The target was a Roadblock/LC7 family protein from Myxococcota, or possibly one domain of it, and the binder was a nanobody.

Target sequence: MFKEQIQKVVDALGNGYGGIIMGLDGIAVDSYVRDSGGFDINIVTMEFSFILTQVTKAAETLKIGGLEELVVKAEQLVLVMRMINEQYFLAVALPPDGNLGKCRFLMRLTAPKLLSELI

Starting nanobody: QVQLQESGGGLVQAGGSLRLSCAASGRLDSRWDVGWFRKAPGKEREFVAAIDFADDSTYYADSVKGRFAFSRDNAKNTVYLQMNSLKPEDTAVYYCVAVRDRGGSSSRGYADVYWGQGTQVTVSS

Computed backbone of the complex, before any changes:
């Protein structure tokens, strides 16, 4: 199940807020919240899905290849978004002091597993 | 495309040390991440350590932080996991994993994952 894969990533971080699989249309497929951290992960990720779409288009226009990931690092939240395929992405929310590198590595491993289930 | 071969496992007494190696058949450049996972009987496979080949940053599970050290040798296309102060609960099969991005659009997704066969580490009390 999608939720179980999201949970494994989030729980391995120790202090992750949650994770979500979402389409570029802003529609959630599944999610897991460990600790909201004061944020609604669905709303936060939906807002950034529109930014992700624009970054993807810019990358195509500039001929720099397909977008692989986008990281939003802000004072109160870190949001890591990694493309699963052309339509869906995995997002994980962390506190500002969260382990970004570990998060990125685990998401790189997890995204291909999710792909086989999103047919 | 890339084959990973772990070595260096074995039997060691608690408090001892081992060094695991993972040799790759193909060149691993800055677009790769390499990690170690372990599976103990009756447990799910769990994250141990990873290295980002772009900047050599290393990341560890809390249970091994301070005891394990991840490193690499570019000339030999090999990564190492130095395991110190070993405990019986470190007993597991250790797997090397490598992940690279495919780049561009692809119907098969955006990343490739390759796993090694695993090497047994047994820590006696």

The site combined a helical surface, where the target's F105 and L109 lay among the basic K102, R104 and R108, with a strand from R82 to N85 and the acidic loop residues E68 and E86. Numbering runs sequentially along each chain, with no antibody scheme. Nothing here was measured: the structures were computed, and every outcome was inferred from them.

At the start, the nanobody's F37, F47 and A50 gathered around the target's F105, while CDR1 and CDR3 reached toward the target's R108. Each mutant was built on the incumbent, the best design up to that point, and compared with it.

## Mutant 1

D33→S, in CDR1, was predicted to be harmless, but no improvement. The aspartate had rested against the target's F105 and formed a salt bridge with the target's R108. Serine kept the F105 contact and substituted a hydrogen bond, suggesting that the negative charge was dispensable. The starting design remained the incumbent.

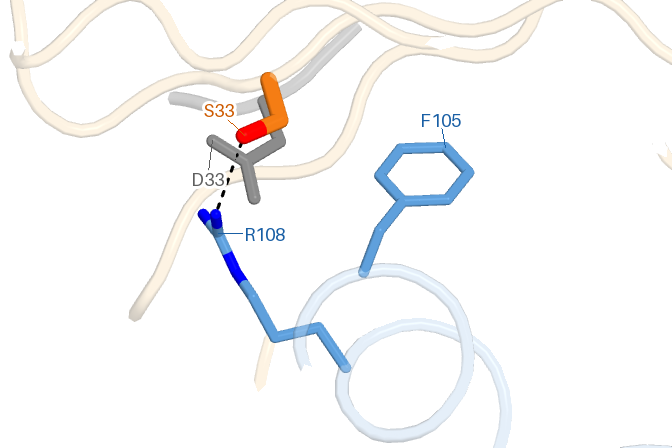
D33→S beside F105 and R108, with the old side chain gray, the new one orange and the target's residues blue. The close-ups each come from a single predicted structure, whose polar contacts are dashed; the description keeps to bonds found in a majority of the models.

## Mutant 2

With D33→S/R100→G/S107→Y/D112→S, predicted binding improved. S33 behaved as before, binder position 100 still only grazed the target's R108, and positions 107 and 112 made no consistent contact. The nanobody's W115 newly met the target's L109. Since D33→S alone had been neutral, the CDR3 replacements probably contributed, though their contacts did not show how. All four were carried forward.

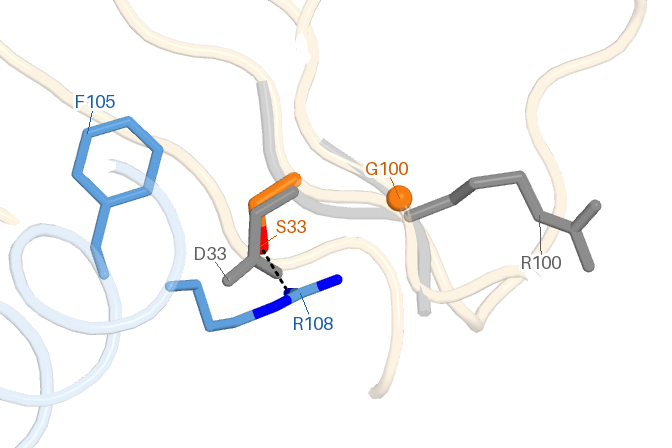
D33→S and R100→G near the target's F105 and R108.

## Mutant 3

R31→T/Y59→I/D101→S/R108→W ranked worse. The nanobody's new W108 touched the target's N85 and hydrogen-bonded to E86, but the pose shifted and the nanobody's Y110 left the strand. T31 gave up a salt bridge to the target's E68, and S101 those to the target's R82 and R108. These losses may have outweighed the tryptophan's gains, and the incumbent stayed.

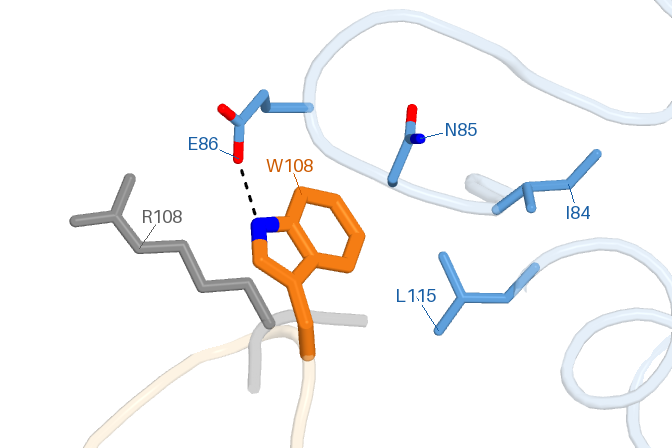
R108→W by the target's I84, N85, E86 and L115, with the old binder laid onto the new pose.

## Mutant 4

S33→E/G35→R/D101→N was predicted to weaken binding sharply. No reliable complex emerged, so only the old contacts offered clues. The nanobody's S33 and G35 had both lain near the target's F105, where long charged side chains might have been hard to fit, and its D101 had supplied salt bridges. The mutant was dropped.

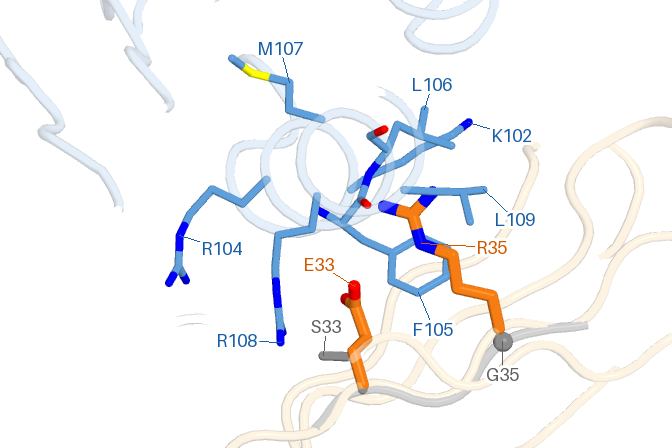
G35→R and S33→E laid onto the earlier pose, near the target's R104, F105, R108 and L109.

## Mutant 5

S33→I/D52→T/Y59→W was also expected to hurt badly, and its placement was uncertain. Isoleucine could not offer serine's side-chain hydrogen bond to the target's R108, and threonine removed the CDR2 charge that had paired with the target's R104. Tryptophan added bulk beside the target's G101 and K102. Any of these could have mattered, and none was kept.

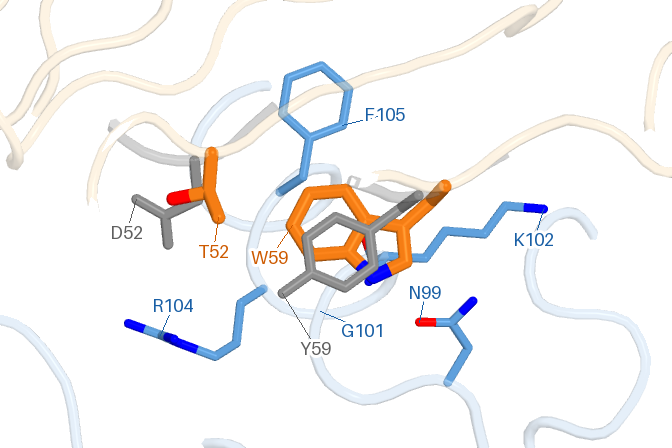
Y59→W and D52→T with the target's N99, G101, K102, R104 and F105.

## Mutant 6

Predicted binding fell steeply with Y59→K/G100→L/D101→S/Y107→S, which could not be positioned dependably. Lysine put a positive charge where tyrosine had touched the target's K102, inviting repulsion. In CDR3, leucine replaced a flexible glycine and S101 removed the charge facing the target's arginines. The incumbent held.

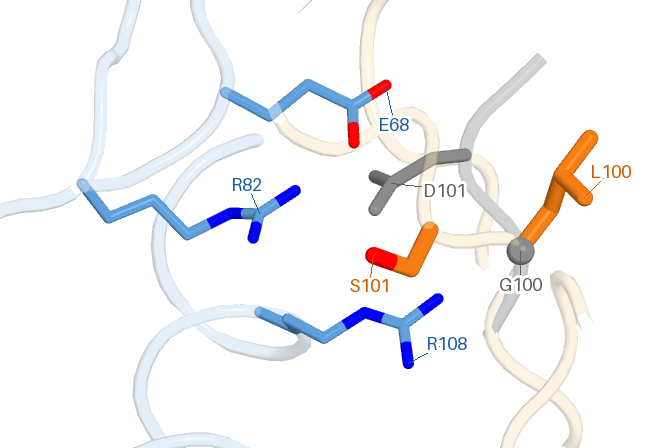
D101→S and G100→L laid onto the earlier pose, by the target's E68, R82 and R108.

## Mutant 7

Y59→F/V99→A/D101→Y/G109→P ranked far worse and was discarded, with no trustworthy model of the complex. The nanobody's V99 had leaned on the target's F105 and R108, and alanine offered less surface for that job. Tyrosine brought a large ring into the charged pocket around binder position 101, while proline may have constrained CDR3.

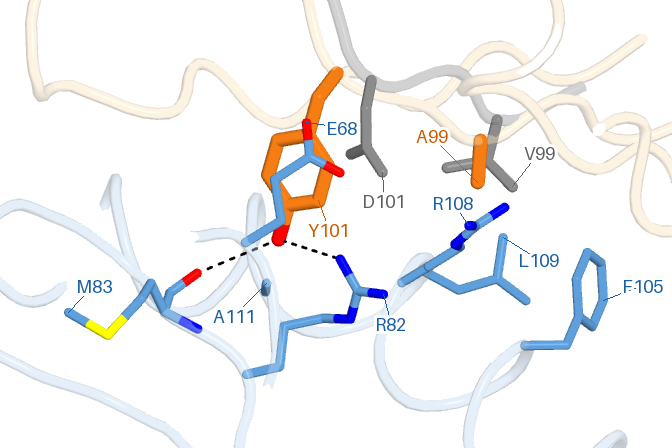
D101→Y and V99→A among the target's E68, R82, F105, R108 and L109.

## Mutant 8

Y59→S, alone in CDR2, was predicted to strengthen binding. Tyrosine had covered the target's G101 and K102, whereas serine touched only G101. The nanobody's Y60 gained a backbone hydrogen bond with the target's N99, and its V97 reached F105, although V99, Y110 and W115 each gave up an interaction.

A small side chain plausibly let this part of the nanobody settle closer to the helix. That would fit the poor showing of the larger residues tried here, although those had never come alone. S59 joined the incumbent.

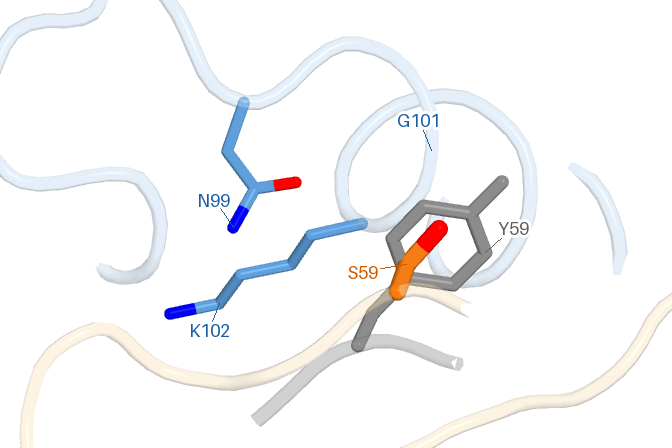
Y59→S next to the target's N99, G101 and K102.

## Mutant 9

S33→R/D52→S/S106→P/Y107→M was predicted to be very harmful, and no convincing binding mode remained. Arginine at binder position 33 would have faced the target's R108, while S52 removed the partner of the target's R104. Both seemed poor matches for a basic helix. The nanobody's Y107, by now touching the target's E86, was also replaced. Nothing was retained.

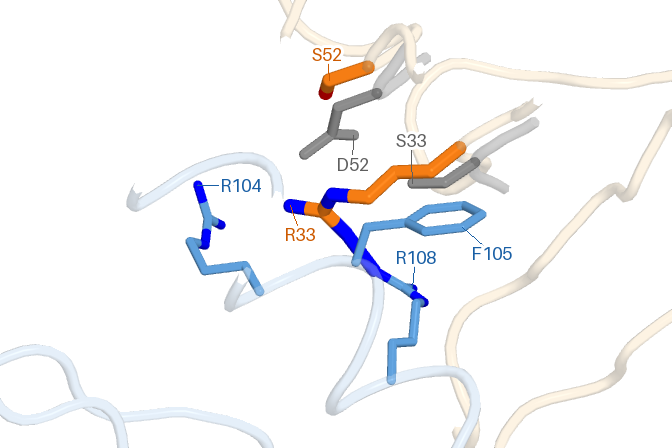
S33→R and D52→S facing the target's R104, F105 and R108.

## Mutant 10

S33→N/S59→V/Y107→S/G109→D greatly reduced predicted binding. N33 preserved the hydrogen bond to the target's R108, and V59 regained contact with K102. However, S107 lost touch with the target's E86, D109 found no partner, and the nanobody's D52 parted from the target's R104. Extra contact at positions 33 and 59 apparently did not compensate, so the incumbent stood.

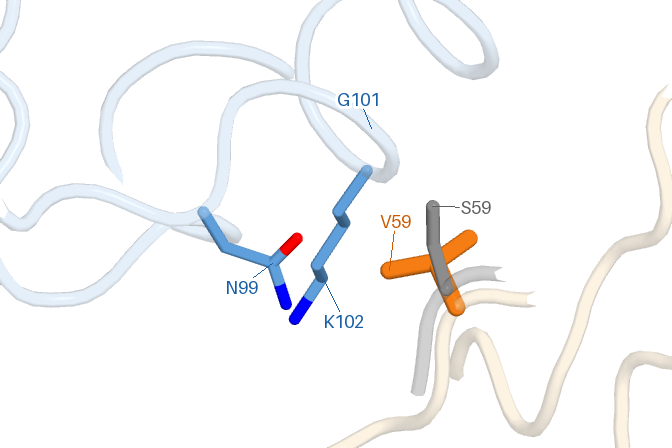
S59→V against the target's N99, G101 and K102.

## Mutant 11

G35→Q/S59→V/Y110→N/A111→Y ranked far below the incumbent and was set aside, its pose unresolved. In CDR3, Y110 had lain against the target's L115 and A111 against P112. Making the first polar and the second bulky may have spoiled that nonpolar fit, while glutamine at binder position 35 may have crowded the target's F105.

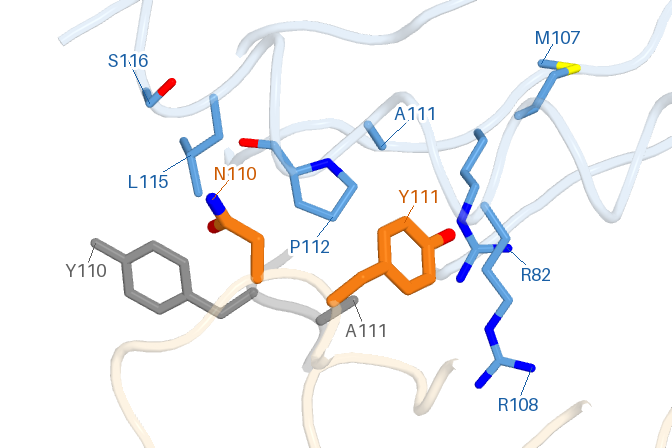
A111→Y and Y110→N laid onto the earlier pose, near the target's A111, P112 and L115.

## Mutant 12

V99→W, in CDR3, was by itself predicted to weaken binding severely, leaving no credible docking. Valine had nestled against the target's R108 and L109, and the much larger indole probably did not fit. Alanine had also fared badly, though in company, so a medium-sized hydrophobic residue seemed best suited. Valine stayed.

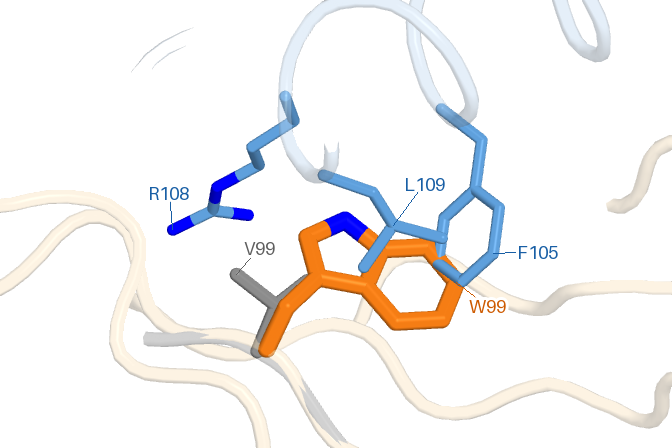
V99→W laid onto the earlier pose, beside the target's F105, R108 and L109.

## Mutant 13

Y107→F/Y110→V/V113→M, all in CDR3, was expected to hurt considerably. F107 left the target's E86 and only brushed L67. V110 and M113 still met the target's L115 and L109 respectively, and the nanobody's R108 even gained a salt bridge with E86. The contacts did not readily explain so large a decline, and the mutant was rejected.

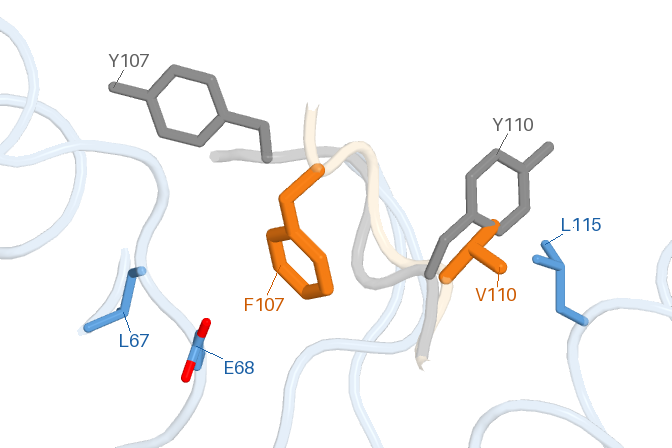
Y107→F and Y110→V with the target's L67, E68 and L115, the old binder laid onto the new pose.

## Mutant 14

R31→K/D101→N/R108→S was predicted to be helpful. K31 kept a backbone hydrogen bond with the target's R108. N101 made no lasting contact, surrendering a salt bridge with the target's R82 but also ending a like-charge encounter with E68.

The nanobody's R108 had only skimmed the target. Serine in its place hydrogen-bonded to the target's R82 and paired backbone to backbone with M83. The nanobody's G109 paired likewise with I84, and its S106 reached E68. CDR3 thus lay along the target's strand, perhaps because a small, neutral residue could approach R82 more easily. No replacement was tested alone, and all three entered the incumbent.

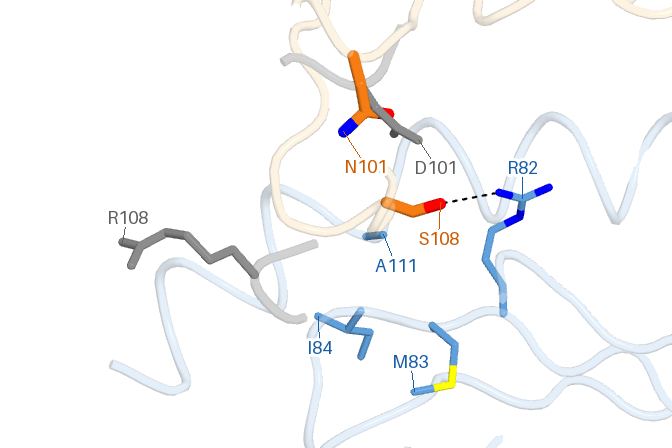
R108→S and D101→N by the target's R82, M83, I84 and A111, with the old binder laid onto the new pose.

## Mutant 15

S33→A/Y107→S/S108→R reduced predicted binding. Alanine could not hydrogen-bond to the target's R108, and S107 lost the tyrosine's contacts with the target's M83, N85 and E86. With arginine back at binder position 108, the backbone pairing disappeared, as did the nanobody's salt bridge from D52. This supported a role for the strand pairing without isolating it. The incumbent was kept.

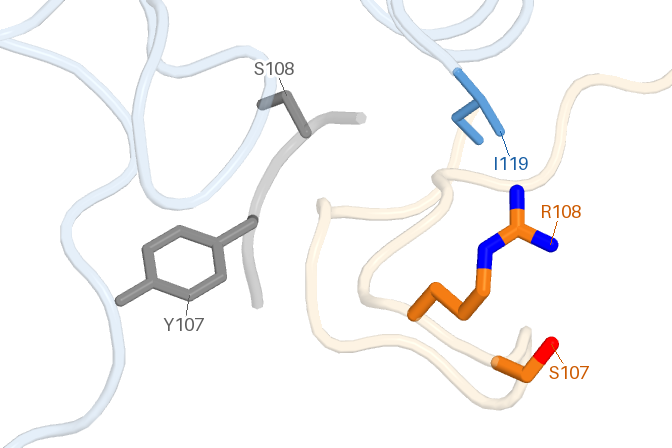
Y107→S and S108→R with the target's I119, the old binder laid onto the new pose.

## Mutant 16

S33→H/A50→S/G100→Y/G109→Y ranked much worse and was not adopted. H33 and S50 still touched the target's F105, but Y100 found no partner. Y109 lay against the target's E68 and lacked glycine's backbone bond to I84, suggesting that the ring disturbed the strand pairing. The nanobody's K31 and D52 also lost their links to the helix.

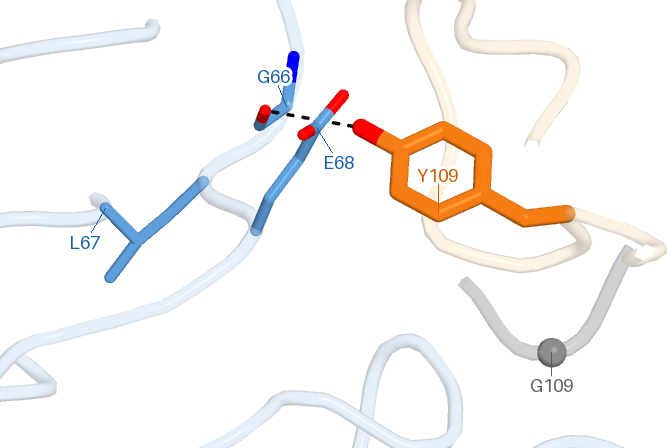
G109→Y near the target's G66, L67 and E68, with the old binder laid onto the new pose.

## Mutant 17

G100→N, in CDR3, was predicted to be harmful. Both residues made only glancing contact with the target's R108, so the interface offered no explanation. Glycine may have allowed a favorable loop shape, which would also fit the earlier results with leucine and tyrosine. It stayed in place.

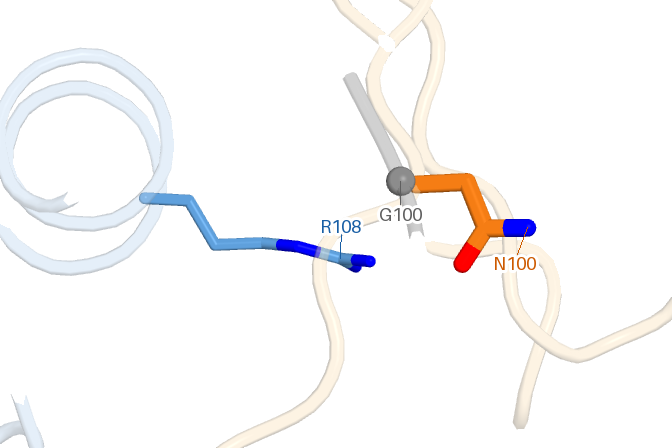
G100→N beside the target's R108.

## The resulting design

Mutant 14 was the best overall, ranking far better than the start, with a confidently predicted interface. It carried R31→K/D33→S/Y59→S/R100→G/D101→N/S107→Y/R108→S/D112→S.

Final nanobody: QVQLQESGGGLVQAGGSLRLSCAASGRLDSKWSVGWFRKAPGKEREFVAAIDFADDSTSYADSVKGRFAFSRDNAKNTVYLQMNSLKPEDTAVYYCVAVGNRGGSSYSGYASVYWGQGTQVTVSS

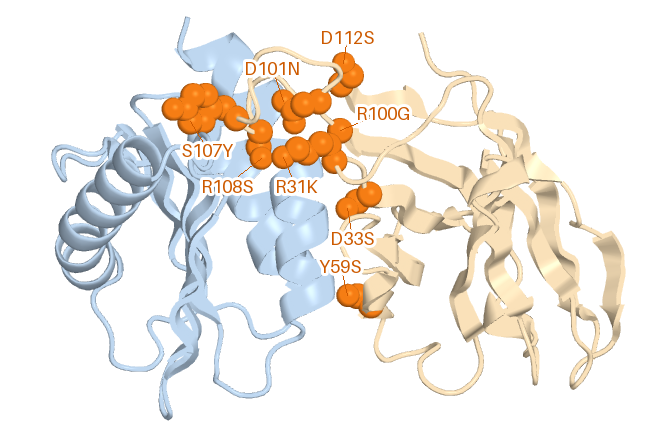
The whole final complex, with the target pale blue, the binder pale orange and side chains that differ from the start as orange spheres.

## What the target wanted

The predictions favored a hydrophobic cradle for the target's F105 and L109, built from the nanobody's F37, F47, A50, V97, V99 and V113. Around it, they favored a small hydrogen-bonding residue at binder position 33 for the target's R108, and an acid at 52 for R104. Serine suited position 59, accompanying a backbone bond between the nanobody's Y60 and the target's N99.

Along the target's strand, the preferred CDR3 had a small, neutral S108 and G109 pairing with the backbone of M83 and I84. On either side, its Y107 covered the target's M83, N85 and E86, and its Y110 covered N85 and L115. Glycine was preferred at binder position 100.

Single replacements argued most directly against a large ring at binder position 59 or 99, and against asparagine at 100. Combined replacements suggested, less certainly, avoiding bulk at 35 and 109, positive charge facing the basic helix, and the loss of D52 or either CDR3 tyrosine at 107 and 110.